Interviewer: The target is a DUF2325 domain-containing protein from Bacillaceae.

Target sequence: MSSRKTMAIIGGTQERTMRKIAGRVGYELIFDDANSHRAKETKYKSIVENADVIVVMTGACSHKAMWLIKSLAKEVKKPIVFNKNGFGVSGAIQLGVNAIETSKLTNV

Starting minibinder sequence: MLEVRKIAEEGEYNVYRVEADGEVVPVYSLKSQPGAILIFPESDLVDYAEEIAEKIEELLEEEEEQ

Predicted starting complex, target first:
């Protein structure tokens, strides 16, 4: 049995809701609130490496954390969703799920 | 250098053709939340994510203003 996919959500405060929604679609959640003004590369590297898709809540994420996540996702070729402003967590999570399916279909 | 235009609609998202620095890739934007955009990280367009999202929101506002 293959392991379940993992979604990382960076930024925000709605971890319980995020975990519930991700679990409903069969995804495990890694959450980081991105509240530190000092970005920790090793933490975000681990998150990006262990996740199949990255969702960034840009309005709740420090500039350094966002820059670092973008750089790391590009390096390890992980799809990334940017949720700019607002609290549409459900829609952003769904887009992340679709990104994994699309990435598999467009892998050339 | 950044050019963004809508090219399709697919279910819950709009698809935009985004061109920057000679690279052209699709970017998906959620219809219910246009600021939620998906970028495949194989391209340098990840570096333009915020600008792309702003441009998409501008395009939608222009469609509503007739």
């Amino acid at each position: 049995m293959s392991s379940r996919k993992t979604m990382a959500i960076i930024g925000g405060t709605q971890e319980r809701t995020m975990r519930k929604i991700a679990g409903r679609v069969g995804y495990e959640l890694i959450f980081d609130d991105a509240n530190s003004h000092r970005a920790k590369e090793t933490k975000y590297k681990s998150i990006v490496e262990n996740a199949d898709v990255i969702v960034v809540m840009t309005g709740a994420c420090s500039h350094k954390a966002m820059w670092l996540i973008k750089s790391l996702a590009k390096e390890v070729k992980k799809p990334i969703v940017f949720n700019k402003n607002g609290f549409g967590v459900s829609g952003a999570i769904q887009l992340g799920v679709n990104a994994i399916e699309t990435s598999k279909l467009t892998n050339v | 250098m950044l050019e963004v235009r809508k090219i399709a609609e697919e279910g819950e998202y709009n698809v935009y053709r985004v061109e920057a620095d000679g690279e052209v890739v699709p970017v998906y934007s959620l219809k219910s939340q246009p600021g939620a955009i998906l970028i495949f990280p194989e391209s340098d367009l990840v570096d333009y994510a915020e600008e792309i999202a702003e441009k998409i929101e501008e395009l939608l506002e222009e469609e509503e203003e007739q």

Designer: The structures and binding effects are all computed, not measured, and may be mistaken.

Interviewer: What does the binder substitution S43A do?

Designer: Predicted affinity rises sharply, and this becomes the parent, the design that the next step builds on. The loop serine only grazes target K74, whereas alanine rests against target A73. The binder also shifts: its backbone hydrogen bond to target F82 passes from I37 to L38, and its A36 pairs with target K84. The gain may owe as much to this realigned strand as to the new nonpolar contact.

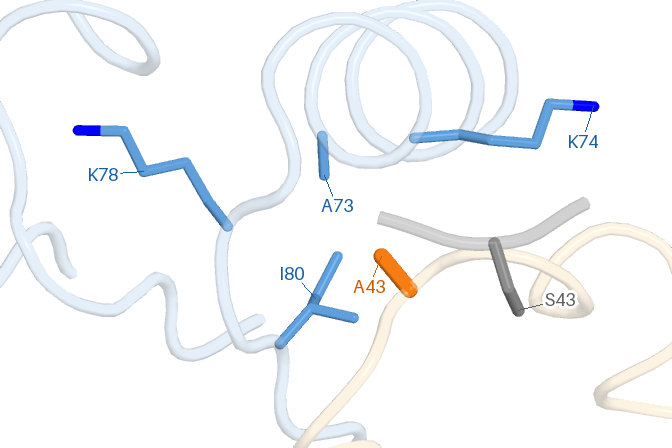
S43A with the old binder laid onto the new pose, showing the old side chain in gray, the new in orange, and target A73, K74, K78 and I80 in blue. These views use one predicted model apiece and draw its polar contacts as dashes; the discussion ignores those that don't recur across predictions.

Interviewer: How about Y13L together with D47L?

Designer: Predicted binding is much weaker, so the parent stays. On the second strand, leucine cannot replace tyrosine's hydrogen bond to target N98. Loop position 47 trades a salt bridge with target K74 for packing against target W67, and the pose moves. Either lost polar contact could matter.

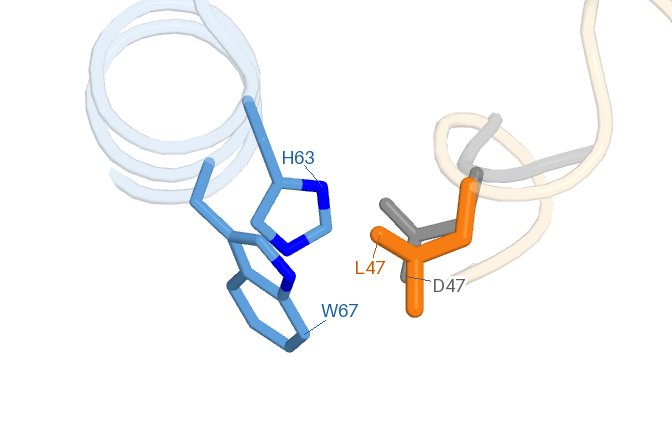
D47L near target H63 and W67, with the old binder laid onto the new pose.

Interviewer: What happens with A36V and L38I?

Designer: Predicted affinity falls steeply, and neither is kept. In the parent, loop residue A36 and fourth-strand residue L38 make backbone hydrogen bonds to target K84 and F82. The variant has no reliable placement on the target. Both new side chains branch close to the backbone and might crowd this pairing, though their effects cannot be separated.

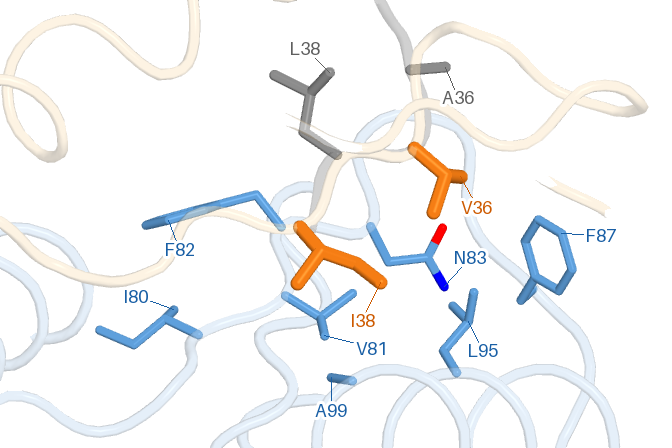
A36V and L38I with target residues including V81, F82, N83 and L95.

Interviewer: And L38A alone?

Designer: Predicted binding is far weaker, so leucine stays. Alanine could make the same backbone bond to target F82, yet the binding arrangement becomes uncertain. That suggests the leucine side chain matters too, perhaps by holding the binder's strand in position.

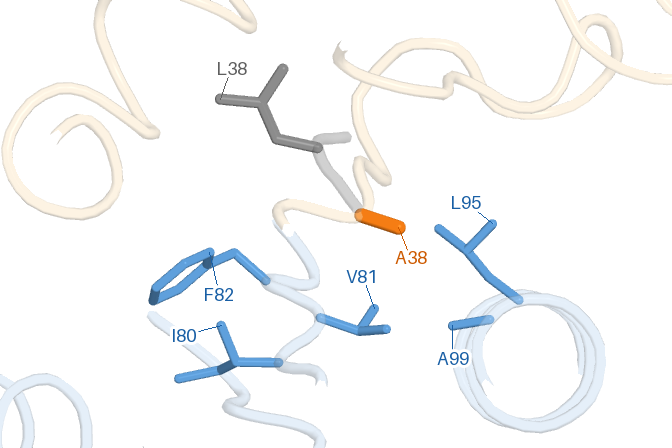
L38A with target I80, V81, F82, L95 and A99.

Interviewer: What does D44N do?

Designer: Predicted affinity is about level, and the parent is retained. The loop aspartate forms a salt bridge with target K77, while neutral asparagine only brushes target K74 and K77. That bridge seems to add little, as is common for charge pairs exposed to water.

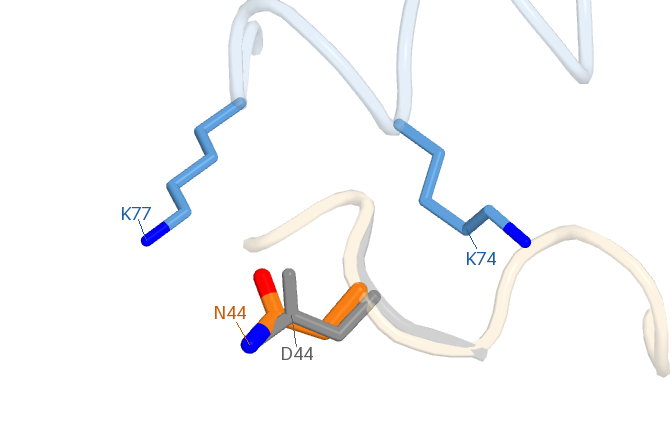
D44N beside target K74 and K77.

Interviewer: What about F40I, A49V and E50K in one step?

Designer: There is a large fall in predicted affinity, and all three are dropped. Binder F40, on the fourth strand, pairs its backbone with target I80 and packs against target I80 and F82. From the binder's helix, A49 touches target F82 and E50 forms a salt bridge with target K70. No dependable complex emerges for the variant. Losing the ring or placing lysine near lysine could each hurt, as could the bulkier valine.

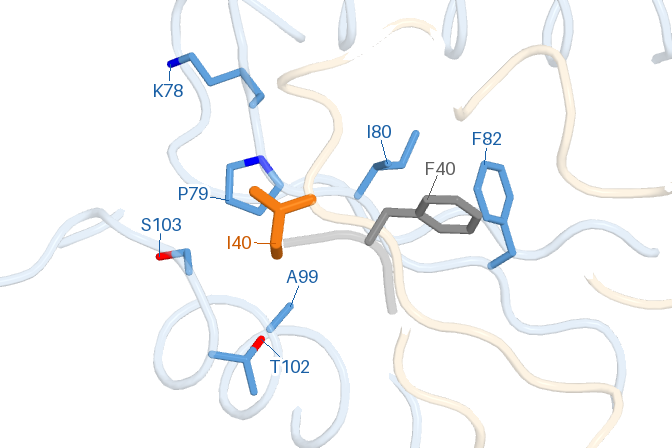
F40I laid onto the parent's pose, with target residues including P79, I80 and F82.

Interviewer: And F40D by itself?

Designer: Predicted binding weakens greatly, so phenylalanine remains. The variant cannot be placed with any certainty. Aspartate would put a small, charged group where the ring covers target I80 and F82, which suggests that this patch needs a nonpolar partner.

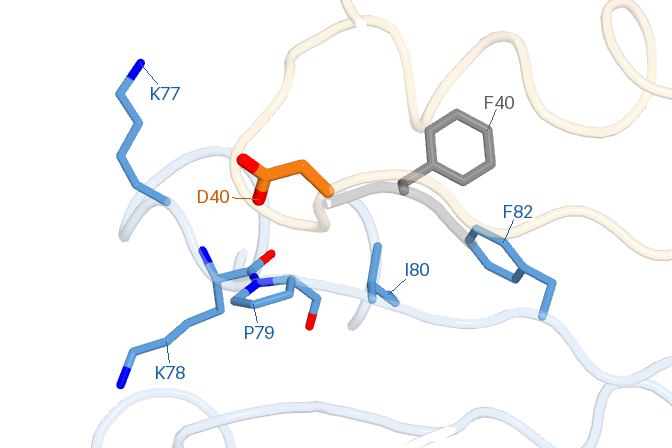
F40D laid onto the parent's pose, near target K77, K78, P79, I80 and F82.

Interviewer: How do I37V, A49E and E65S fare?

Designer: Predicted affinity rises, and all three enter the parent. On the fourth strand, valine keeps isoleucine's contact with target L95 but gives up the one with N83. In the helix, E49 still lies against target F82 and adds packing and a salt bridge with target K70, using both its carbon stem and its charged tip. Helix position 65 has no consistent target contact before or after. This step alone cannot assign the credit.

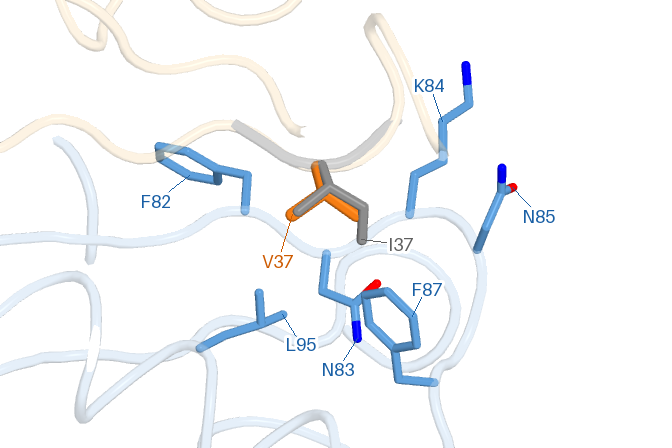
I37V with target residues including N83, F87 and L95.

Interviewer: What comes of P41E?

Designer: Much weaker predicted binding, so proline is kept. The loop proline sits against target T102 and S103. Glutamate retains those contacts and adds a hydrogen bond to target T106, but binder L30, I39 and A43 lose their packing against target F87, N98 and K77, respectively. Proline's rigidity may shape the loop in a way that supports the wider interface.

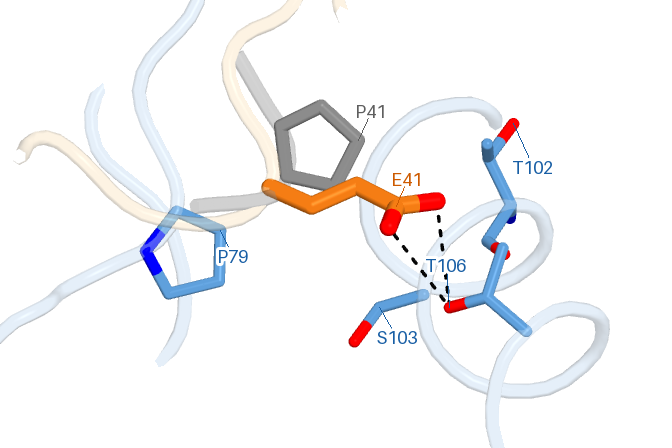
P41E with target P79, T102, S103 and T106.

Interviewer: What about E10Y?

Designer: Predicted binding is stronger, and the tyrosine is carried forward. Glutamate on the first strand hardly reaches target L105, while tyrosine packs against it. An aromatic ring is plausibly a better neighbor for leucine than a charged carboxylate is.

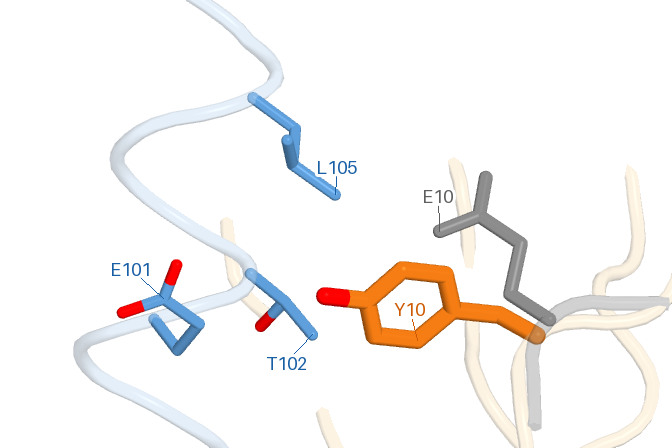
E10Y beside target E101, T102 and L105.

Interviewer: And A36K with L38V?

Designer: Predicted affinity falls a long way, leaving the parent as it is. The parent's backbone bonds from these positions to target K84 and F82 give way to an unresolved placement. This fits a need for leucine at binder position 38, although the long, charged lysine may contribute too.

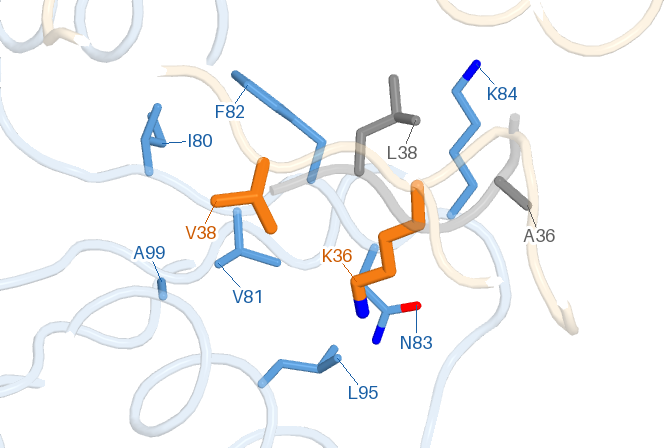
A36K and L38V laid onto the parent's pose, with target residues including V81, F82, N83 and K84.

Interviewer: How does A43V compare?

Designer: Predicted binding is essentially unchanged, so alanine stays. Alanine touches target A73 and K77, while valine touches target K74, K77 and I80. Elsewhere, binder V46 gains contact with target K74, and binder E49 loses its packing against target K70. The loop appears to accept either small nonpolar residue.

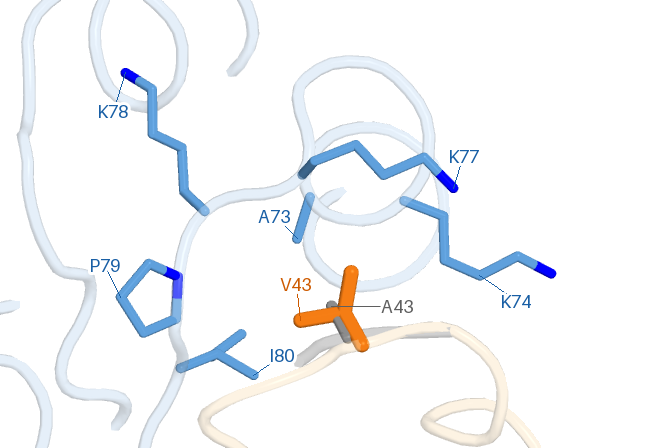
A43V with target residues including A73, K74, K77 and I80.

Interviewer: What does E49Q do?

Designer: Predicted affinity holds roughly steady, and the parent keeps glutamate. In this parent, E49 forms salt bridges with target K70 and K84. Glutamine instead hydrogen-bonds to that K70 and preserves the contact with target F82, so the negative charge seems dispensable.

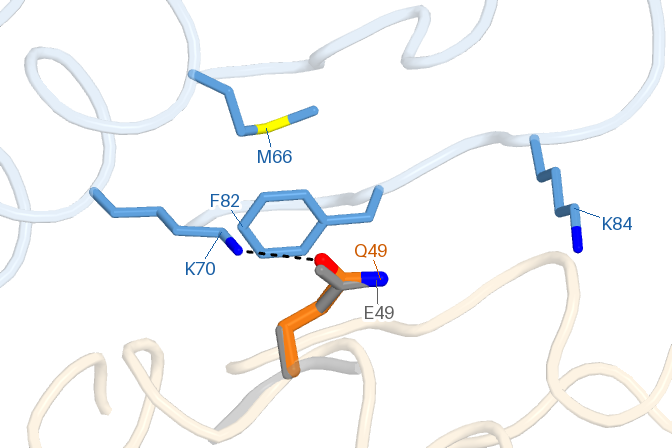
E49Q with target M66, K70, F82 and K84.

Interviewer: What happens with V37I?

Designer: Predicted binding is far weaker, and valine is retained. Valine packs against target L95, whereas the restored isoleucine makes a backbone bond to target F82, as it does in the starting design. The pose shifts, bringing new contacts for binder Y10 and Y13, but binder Y28, L30 and Q33 lose interactions with target T102, F87 and N85. In this background, one extra carbon seems enough to favor another strand alignment. That hints that valine contributes to the earlier three-substitution gain.

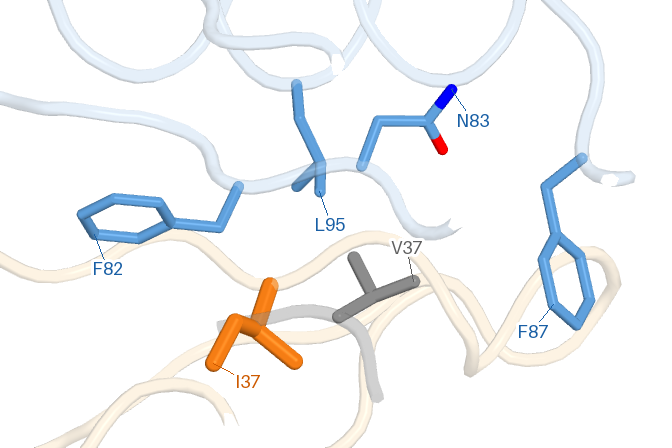
V37I with target F82, N83, F87 and L95.

Interviewer: And Q33V with I39M?

Designer: Predicted affinity drops sharply, so neither is adopted. The parent's loop residue Q33 hydrogen-bonds to target N85, and its fourth-strand I39 nestles against target V81, N98 and A99. The variant yields no trustworthy pose. Valine lacks glutamine's polar group, and flexible methionine may fit less snugly than isoleucine, but either could be responsible.

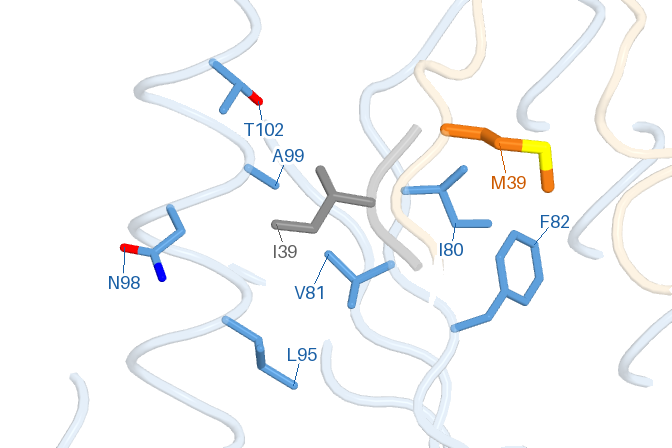
I39M laid onto the parent's pose, with target residues including V81, N98 and A99.

Interviewer: What about E42K with L60Q?

Designer: Predicted affinity rises, and both are kept. Loop position 42 exchanges a hydrogen bond to target T106 for packing against target K77. Binder P26 now meets target T106 and binder A43 gains a backbone bond to target K78, while binder Y13 loses packing against target N98. Helix position 60 makes no lasting target contact in either form. Contact between two lysines does not readily explain the gain. The loop may settle better, but neither substitution is tested alone.

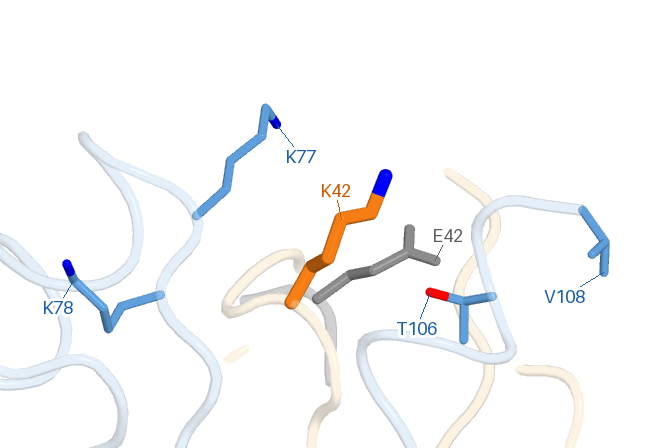
E42K with target K77, K78, T106 and V108.

Interviewer: Which design comes out best overall?

Designer: The one carrying E10Y, I37V, E42K, S43A, A49E, L60Q and E65S. Its predicted binding is much stronger than that of the starting design, and its interface is modelled with confidence.

Final sequence: MLEVRKIAEYGEYNVYRVEADGEVVPVYSLKSQPGAVLIFPKADLVDYEEEIAEKIEELQEEEESQ

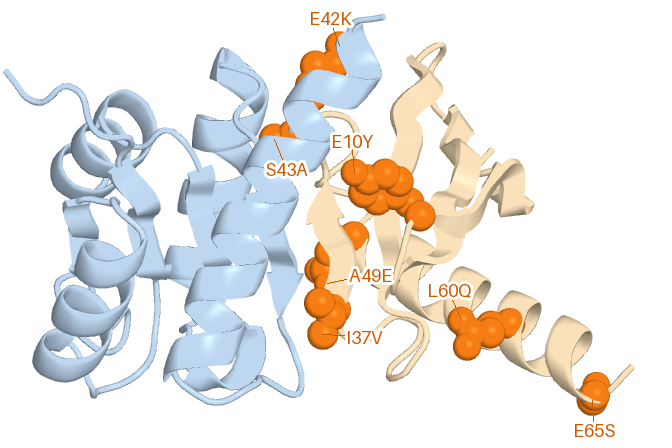
The final complex, with the target in pale blue, the binder in pale orange and the side chains that differ from the start as orange spheres.

Interviewer: So what does this target want from a binder?

Designer: The predictions favor a strand paired with the target's own, with binder A36, L38 and F40 making backbone bonds to target K84, F82 and I80. Along it they prefer particular nonpolar shapes: valine at 37 against target L95, leucine at 38, and phenylalanine at 40 over target I80 and F82. Binder I39 packs against target V81 and A99, though it is never tested alone.

Around that core, they favor proline at binder position 41, a small nonpolar residue at 43 and tyrosine at 10 against target L105. At binder position 49, either glutamate or glutamine can reach target K70, and the charge at binder position 44 also looks optional. The changes to avoid in the binder are enlarging V37 to isoleucine, trimming L38, and putting an acidic residue at 40 or 41. A new local contact seems to be worth little if it disturbs the strand pairing or the packing around it.